The target is a ricin B lectin domain-containing protein from Actinomycetes, possibly just one domain of the full protein.

Target sequence: MSFTAPAAGSRVYLVLSTTEAGTAVFGDAVEYFTLGGSSTGPVPGTYRIVNRNSGKPLAIAGNSTADGAEAVQQTGTAAWTVGTVQGDAYTLRYTASGKALDVNGSAATVGLQLWQWSADGGTNQQWYLCPTGDGYYTIAGHDSGLVADVYGRAATGGAQVVQWSANNGPNQQWQLTPA

Its binding site is a stretch of strands with hydrophobic side chains, bordered by acidic residues and polar loops. The starting minibinder has 94 residues and pairs its own strands with the target's.

Starting design: MELTGDRETRDVTNSNGTSYRVTIFREGDTIVRIIRLRYGVDVIARIDGRTLDIEIANVPANVNVFIRVIFDDGRIFDITQRNGDPDSITVVER

Here is the predicted structure of the unmutated complex.
Amino acid sequence: MSFTAPAAGSRVYLVLSTTEAGTAVFGDAVEYFTLGGSSTGPVPGTYRIVNRNSGKPLAIAGNSTADGAEAVQQTGTAAWTVGTVQGDAYTLRYTASGKALDVNGSAATVGLQLWQWSADGGTNQQWYLCPTGDGYYTIAGHDSGLVADVYGRAATGGAQVVQWSANNGPNQQWQLTPA
Amino acid sequence: MELTGDRETRDVTNSNGTSYRVTIFREGDTIVRIIRLRYGVDVIARIDGRTLDIEIANVPANVNVFIRVIFDDGRIFDITQRNGDPDSITVVER
């Protein structure tokens, strides 16, 4: 089956899954590449990662430094160091803890609470920053392709950030603002 | 994407222990990306300018395949094949 990108240099992202009949598992592989151009991903640096729906930065609950502290959106100045890894993926390290945005157990569960964890180079700590074309990004997990999502489209501070199926909602779109 | 030789192969192991292999090479103006998944399934992406062609091959009878294609303009397409049956392939825009 064939698809045509709207412009040269458009990015495409494949979430690939194989399952035995009777099971539902998403995300065996994620491949990210461009059609007829080069990647235009963000320059590595330190950013506030601001949710389009709420205007609130991605943060860690209570500004905690503990492994397993939950990702939330929160009023304030929470910031992340965005660094590149192989294959146009990024790491996101919370500046207050030095810990990575992490998917527990590399799970492909829709609705799974995201958290911070000590950086270990694992692919479950690697993310694609996929542009929306209008100055925002989706933040897609390397292993599952699920995106960082403010649960329930909440606008409140402290609301959970989970992984979810991409649906173009503004609660799944984030702007990187230099910190 | 930049190819530094005639053919590039990567083995990827995800943190949950699943693995796959990607082979990338050029055929004329077409860049071919073969993604070898579990069960011996191949997903073949052929890229020619703005055109992406996806082929699914070598799917065993008791295996389902799911591919979500996400473009940076927000379009999402879901491709499914059930029980290794090539006649079961569906494409749905989300």

All structures and binding effects described here are computed predictions, not measurements. Each mutant is compared with the parent sequence, the best design up to that point.

## Mutant 1: N62T

N62T scores level with the parent sequence and is not kept. In a binder loop, N62 makes a backbone hydrogen bond with target A21, whereas threonine only grazes target T19, E20 and A21. That bond appears dispensable.

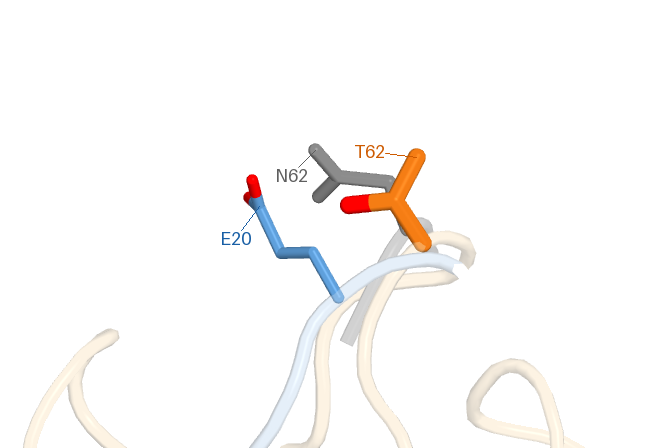
N62T beside target E20, with the old side chain gray, the new one orange and target residues blue. These views use one predicted model apiece and draw its polar contacts as dashes; a bond that most other predictions lack is treated as absent in the text.

## Mutant 2: V69I

V69I is predicted to be tolerated, without gain, so valine stays. Both side chains pack from the binder's sixth strand against target F3 and L14. The extra carbon fits but finds no new partner, and binder L52 loses contact with target F3 and V12.

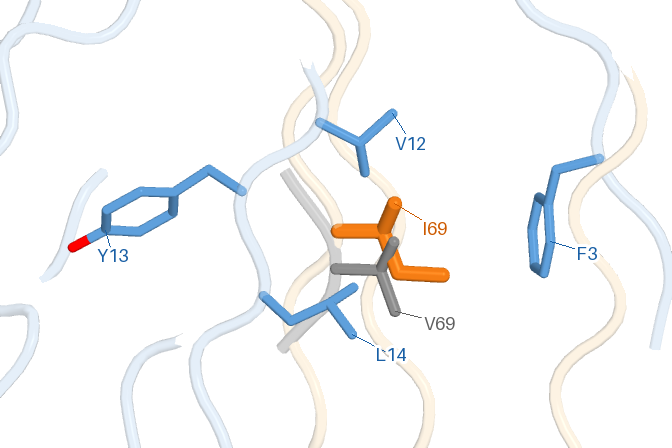
V69I with target F3, V12, Y13 and L14.

## Mutant 3: N62L

With N62L the modelled interface neither improves nor deteriorates, and the parent sequence stands. Leucine gives up the backbone bond to target A21 and merely brushes target T19 and E20. Polar and hydrophobic residues seem to serve equally here.

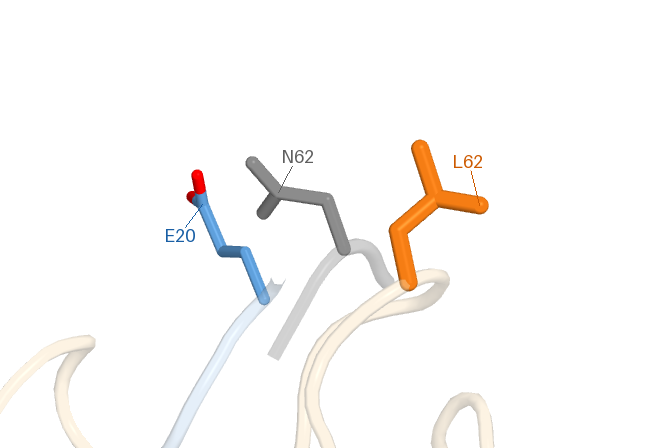
N62L beside target E20.

## Mutant 4: I67S

I67S is expected to leave affinity about the same and is set aside. I67, in the sixth strand, packs against target L16, which the small, polar serine hardly reaches. Binder I35, L37 and V43 also cover L16, perhaps making the loss affordable.

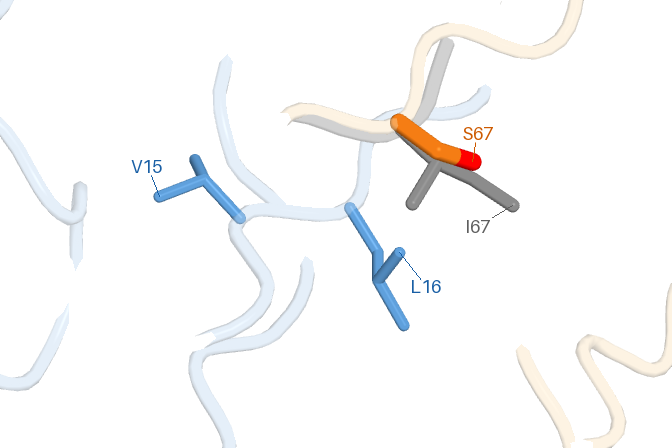
I67S with target V15 and L16.

## Mutant 5: I35F and D73G

Together, I35F and D73G score on a par with the parent sequence and are not adopted. In the third strand, phenylalanine keeps isoleucine's contacts with target L16 and E31 and adds L14. In a loop, glycine trades aspartate's packing on target P6 for a backbone bond with T132. Binder R33 loses its salt bridge to target E31, so gains and losses may cancel.

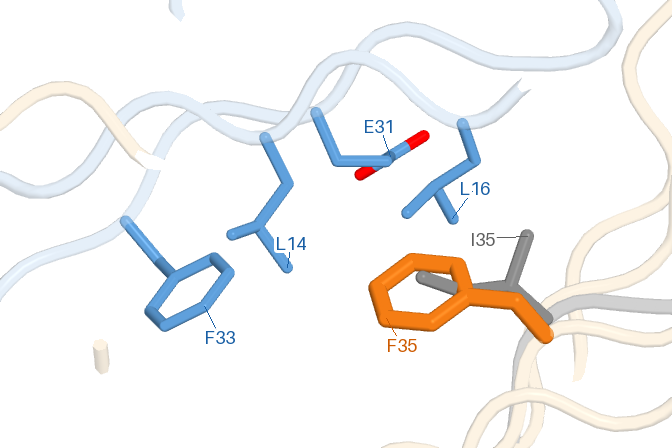
I35F with target L14, L16, E31 and F33.

## Mutant 6: N14K and S15G

N14K with S15G is predicted to be advantageous, and this mutant becomes the parent sequence. In the first strand, N14 hydrogen-bonds to the backbone of target D28 and packs on D143. Lysine does both and also reaches the backbone of target G27; its positive charge plausibly suits these acidic surroundings.

In the adjoining loop, glycine loses serine's side-chain bonds to target T123 and N124, but its backbone holds T123 and adds D143. This mutant alone cannot show which mutation helps.

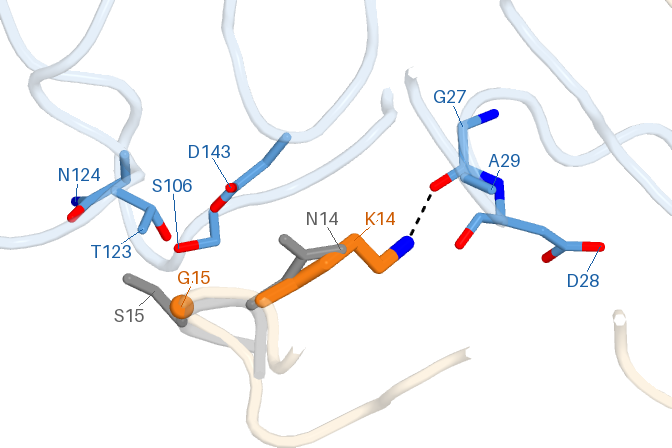
N14K and S15G with target G27, D28, T123, N124 and D143.

## Mutant 7: F66L

F66L is superior by the score and is carried forward. Both residues pair the sixth strand's backbone with target S17, but leucine drops phenylalanine's packing against target F26. The contacts do not explain the gain; a smaller side chain may simply fit more easily.

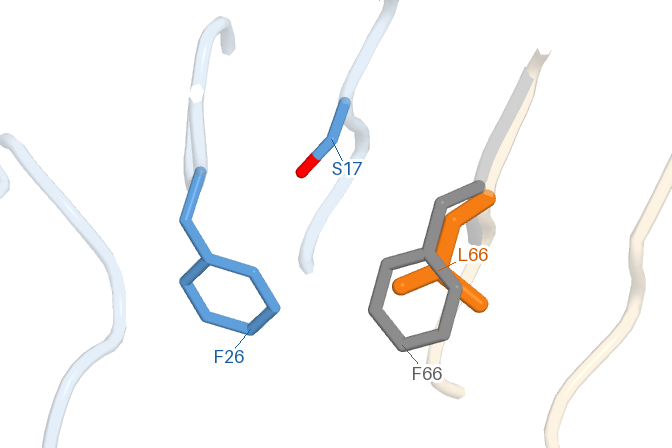
F66L with target S17 and F26.

## Mutant 8: R33H and V91I

R33H with V91I scores below the parent sequence and is discarded. In the third strand, histidine still packs on target F33 but, being shorter and mostly uncharged, loses arginine's salt bridge to E31. In the eighth strand, isoleucine retains valine's contact with target M1 but not F3. Either could contribute, though mutant 5 lost the same salt bridge at no net cost.

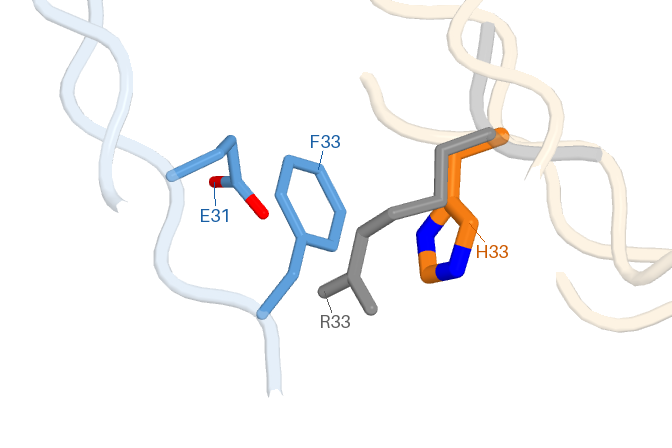
R33H with target E31 and F33.

## Mutant 9: G74E and R75K

The modelled interface deteriorates sharply with G74E and R75K, and neither is kept. In the seventh strand, G74 makes backbone bonds with target T132 and N168, while glutamate bonds only to N168. Lysine loses R75's bond to the backbone of target T4.

Farther away, binder G15 and N16 let go of target T123, D143 and S106. A side chain replacing glycine may shift the whole binder, but the two mutations cannot be separated.

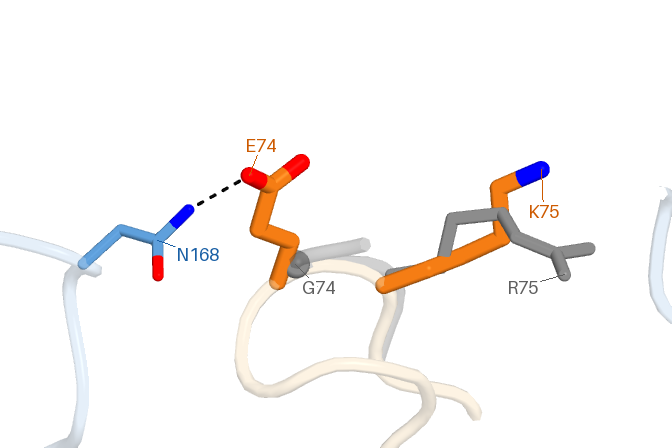
G74E and R75K near target N168, with the old binder laid onto the new pose.

## Mutant 10: R68M

R68M is expected to enhance affinity and joins the parent sequence. Methionine preserves the sixth strand's backbone pairing with target V15. Arginine's bond to the backbone of target A166 disappears, and binder R94 takes up that role. An uncharged side chain may sit better beside the hydrophobic V15, although no new packing confirms this.

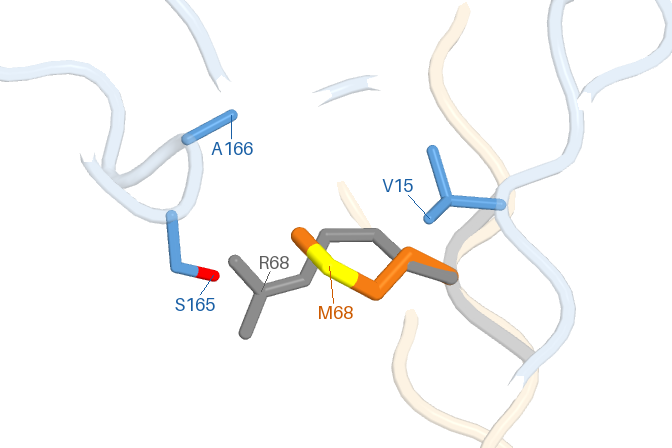
R68M with target V15, S165 and A166.

## Mutant 11: R94S

R94S is predicted to be tolerated but no better, so arginine remains. At the binder's C-terminus, serine loses the bond to target A166 and forms no lasting contact. That bond is therefore unlikely to account for the benefit of R68M.

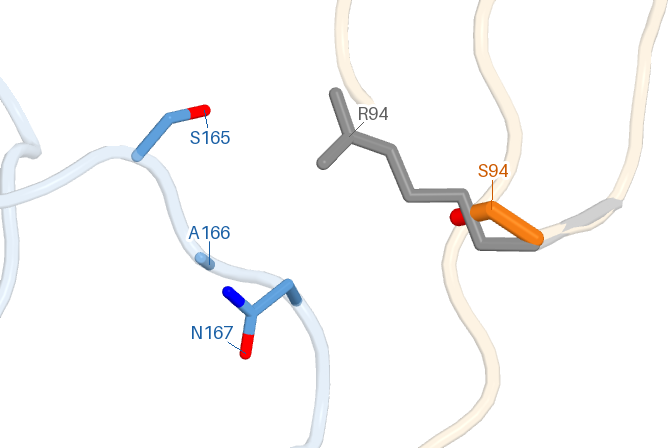
R94S with target S165, A166 and N167.

## Mutant 12: K14A and N64S

K14A with N64S is predicted to be severely damaging and is rejected. Alanine cannot make lysine's bonds to the backbones of target G27, D28 and D143, and neighbouring binder G15 loses its bonds to target T123 and D143. In the sixth strand, serine retains N64's backbone pairing with target T19. The contacts point toward position 14, without excluding a cost from N64S.

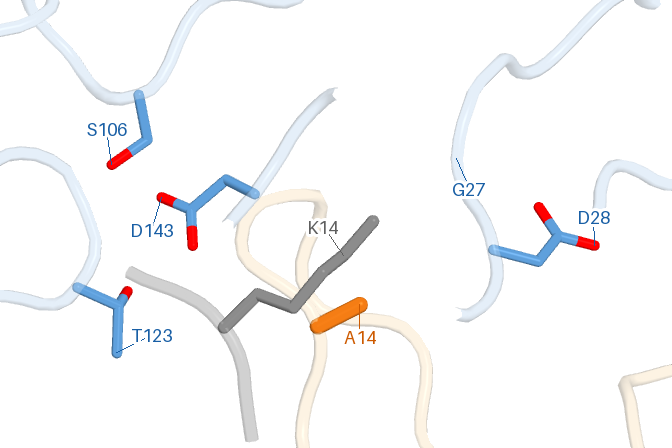
K14A with target G27, D28, T123 and D143.

## Mutant 13: I35W and L66I

The combination of I35W and L66I is inferior by the score, leaving the parent sequence unchanged. Tryptophan adds target L14 and F33 to isoleucine's contacts, but binder L52 and I54 lose their packing on those same residues. I66 keeps the backbone bond to target S17. Tryptophan may crowd a space that accepted phenylalanine, or the branching of I66 may be at fault.

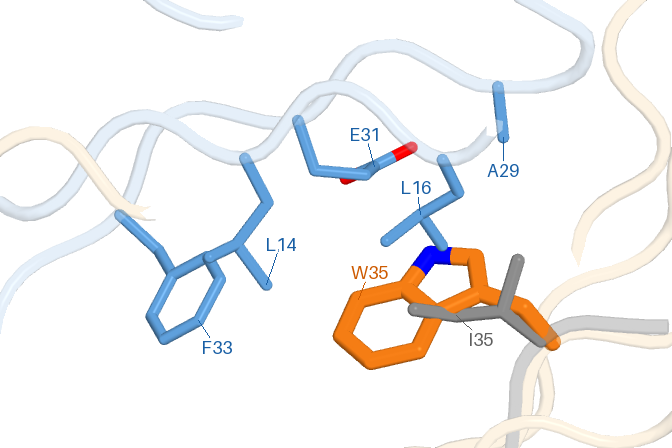
I35W with target L14, L16, E31 and F33.

## Mutant 14: Y20K and R94K

Y20K with R94K is expected to reduce affinity, and both are dropped. In the second strand, lysine keeps tyrosine's contacts with target A29 and V30, but exchanges packing and a hydrogen bond at E31 for a salt bridge. K94 still bonds to target A166. Since position 94 tolerated serine, the lost ring is the likelier cause. Target E31 already pairs with binder R10 and R33, so further charge may add little.

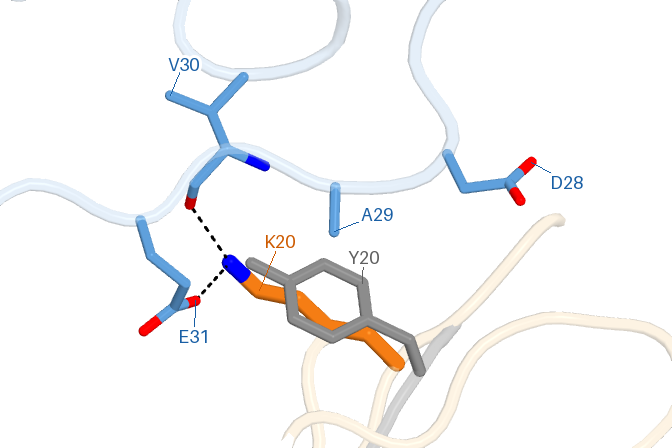
Y20K with target D28, A29, V30 and E31.

## Mutant 15: G15S

G15S scores about the same as the parent sequence, which keeps glycine. Serine restores the side-chain bonds to target T123 and N124 while retaining the backbone bonds to T123 and D143. These extra bonds may only replace ones to water. The result suggests that N14K supplied the gain in mutant 6.

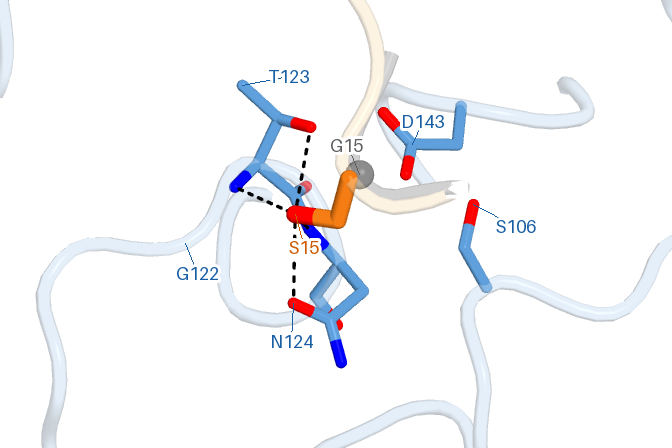
G15S with target T123, N124 and D143.

## Mutant 16: I70L

I70L is predicted to be neutral and is not retained. In the sixth strand, both isomers pair with the backbone of target Y13 and pack on that residue. Binder M68 gains packing on target Y13 and V15, while binder I54 loses target F3 and L14, apparently an even trade.

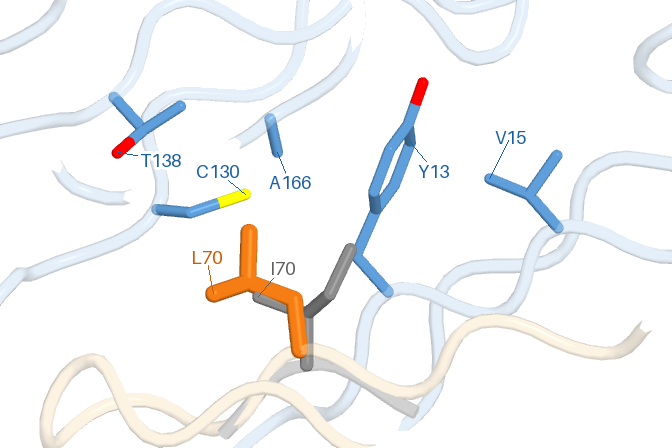
I70L with target Y13, V15, C130, T138 and A166.

## The resulting design

The best design is mutant 10, carrying N14K, S15G, F66L and R68M. It scores far above the starting design, and its interface is predicted with confidence.

Final sequence: MELTGDRETRDVTKGNGTSYRVTIFREGDTIVRIIRLRYGVDVIARIDGRTLDIEIANVPANVNVLIMVIFDDGRIFDITQRNGDPDSITVVER

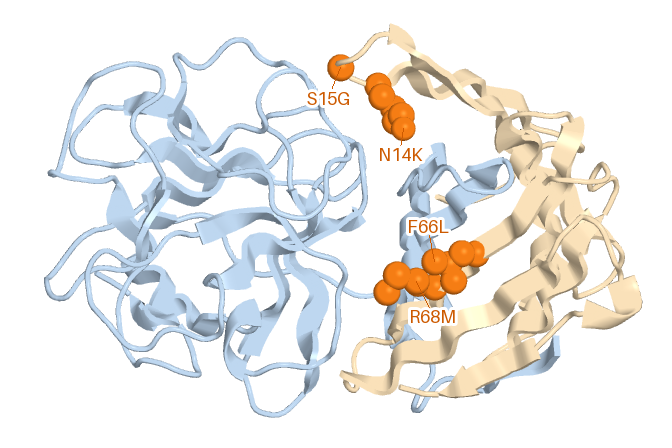
The final complex, with the target pale blue, the binder pale orange and side chains that differ from the start as orange spheres.

## What this target wants

The predictions favor backbone pairing of binder positions 64, 66, 68 and 70 with target T19, S17, V15 and Y13, and of binder 52 and 54 with target F3 and M1. Along these strands, leucine is preferred to phenylalanine at binder 66, and methionine to arginine at 68. Hydrophobic binder residues at 35, 52, 54, 69 and 71 cover target F3, V12, L14, L16 and F33; enlarging 35 or 69 brings no predicted gain.

At the acidic edge, the models favor a long, positive side chain at binder 14, reaching target G27, D28 and D143, with tyrosine at 20 and arginine at 33 beside target E31. Binder positions 15, 62, 67 and 94 accept the alternatives tried.

The predictions argue most strongly against K14A with N64S and G74E with R75K, both of which detach the binder's loop at 15 from target T123 and D143. They also disfavor R33H with V91I, I35W with L66I, and Y20K with R94K, though in each pair the responsible mutation remains uncertain.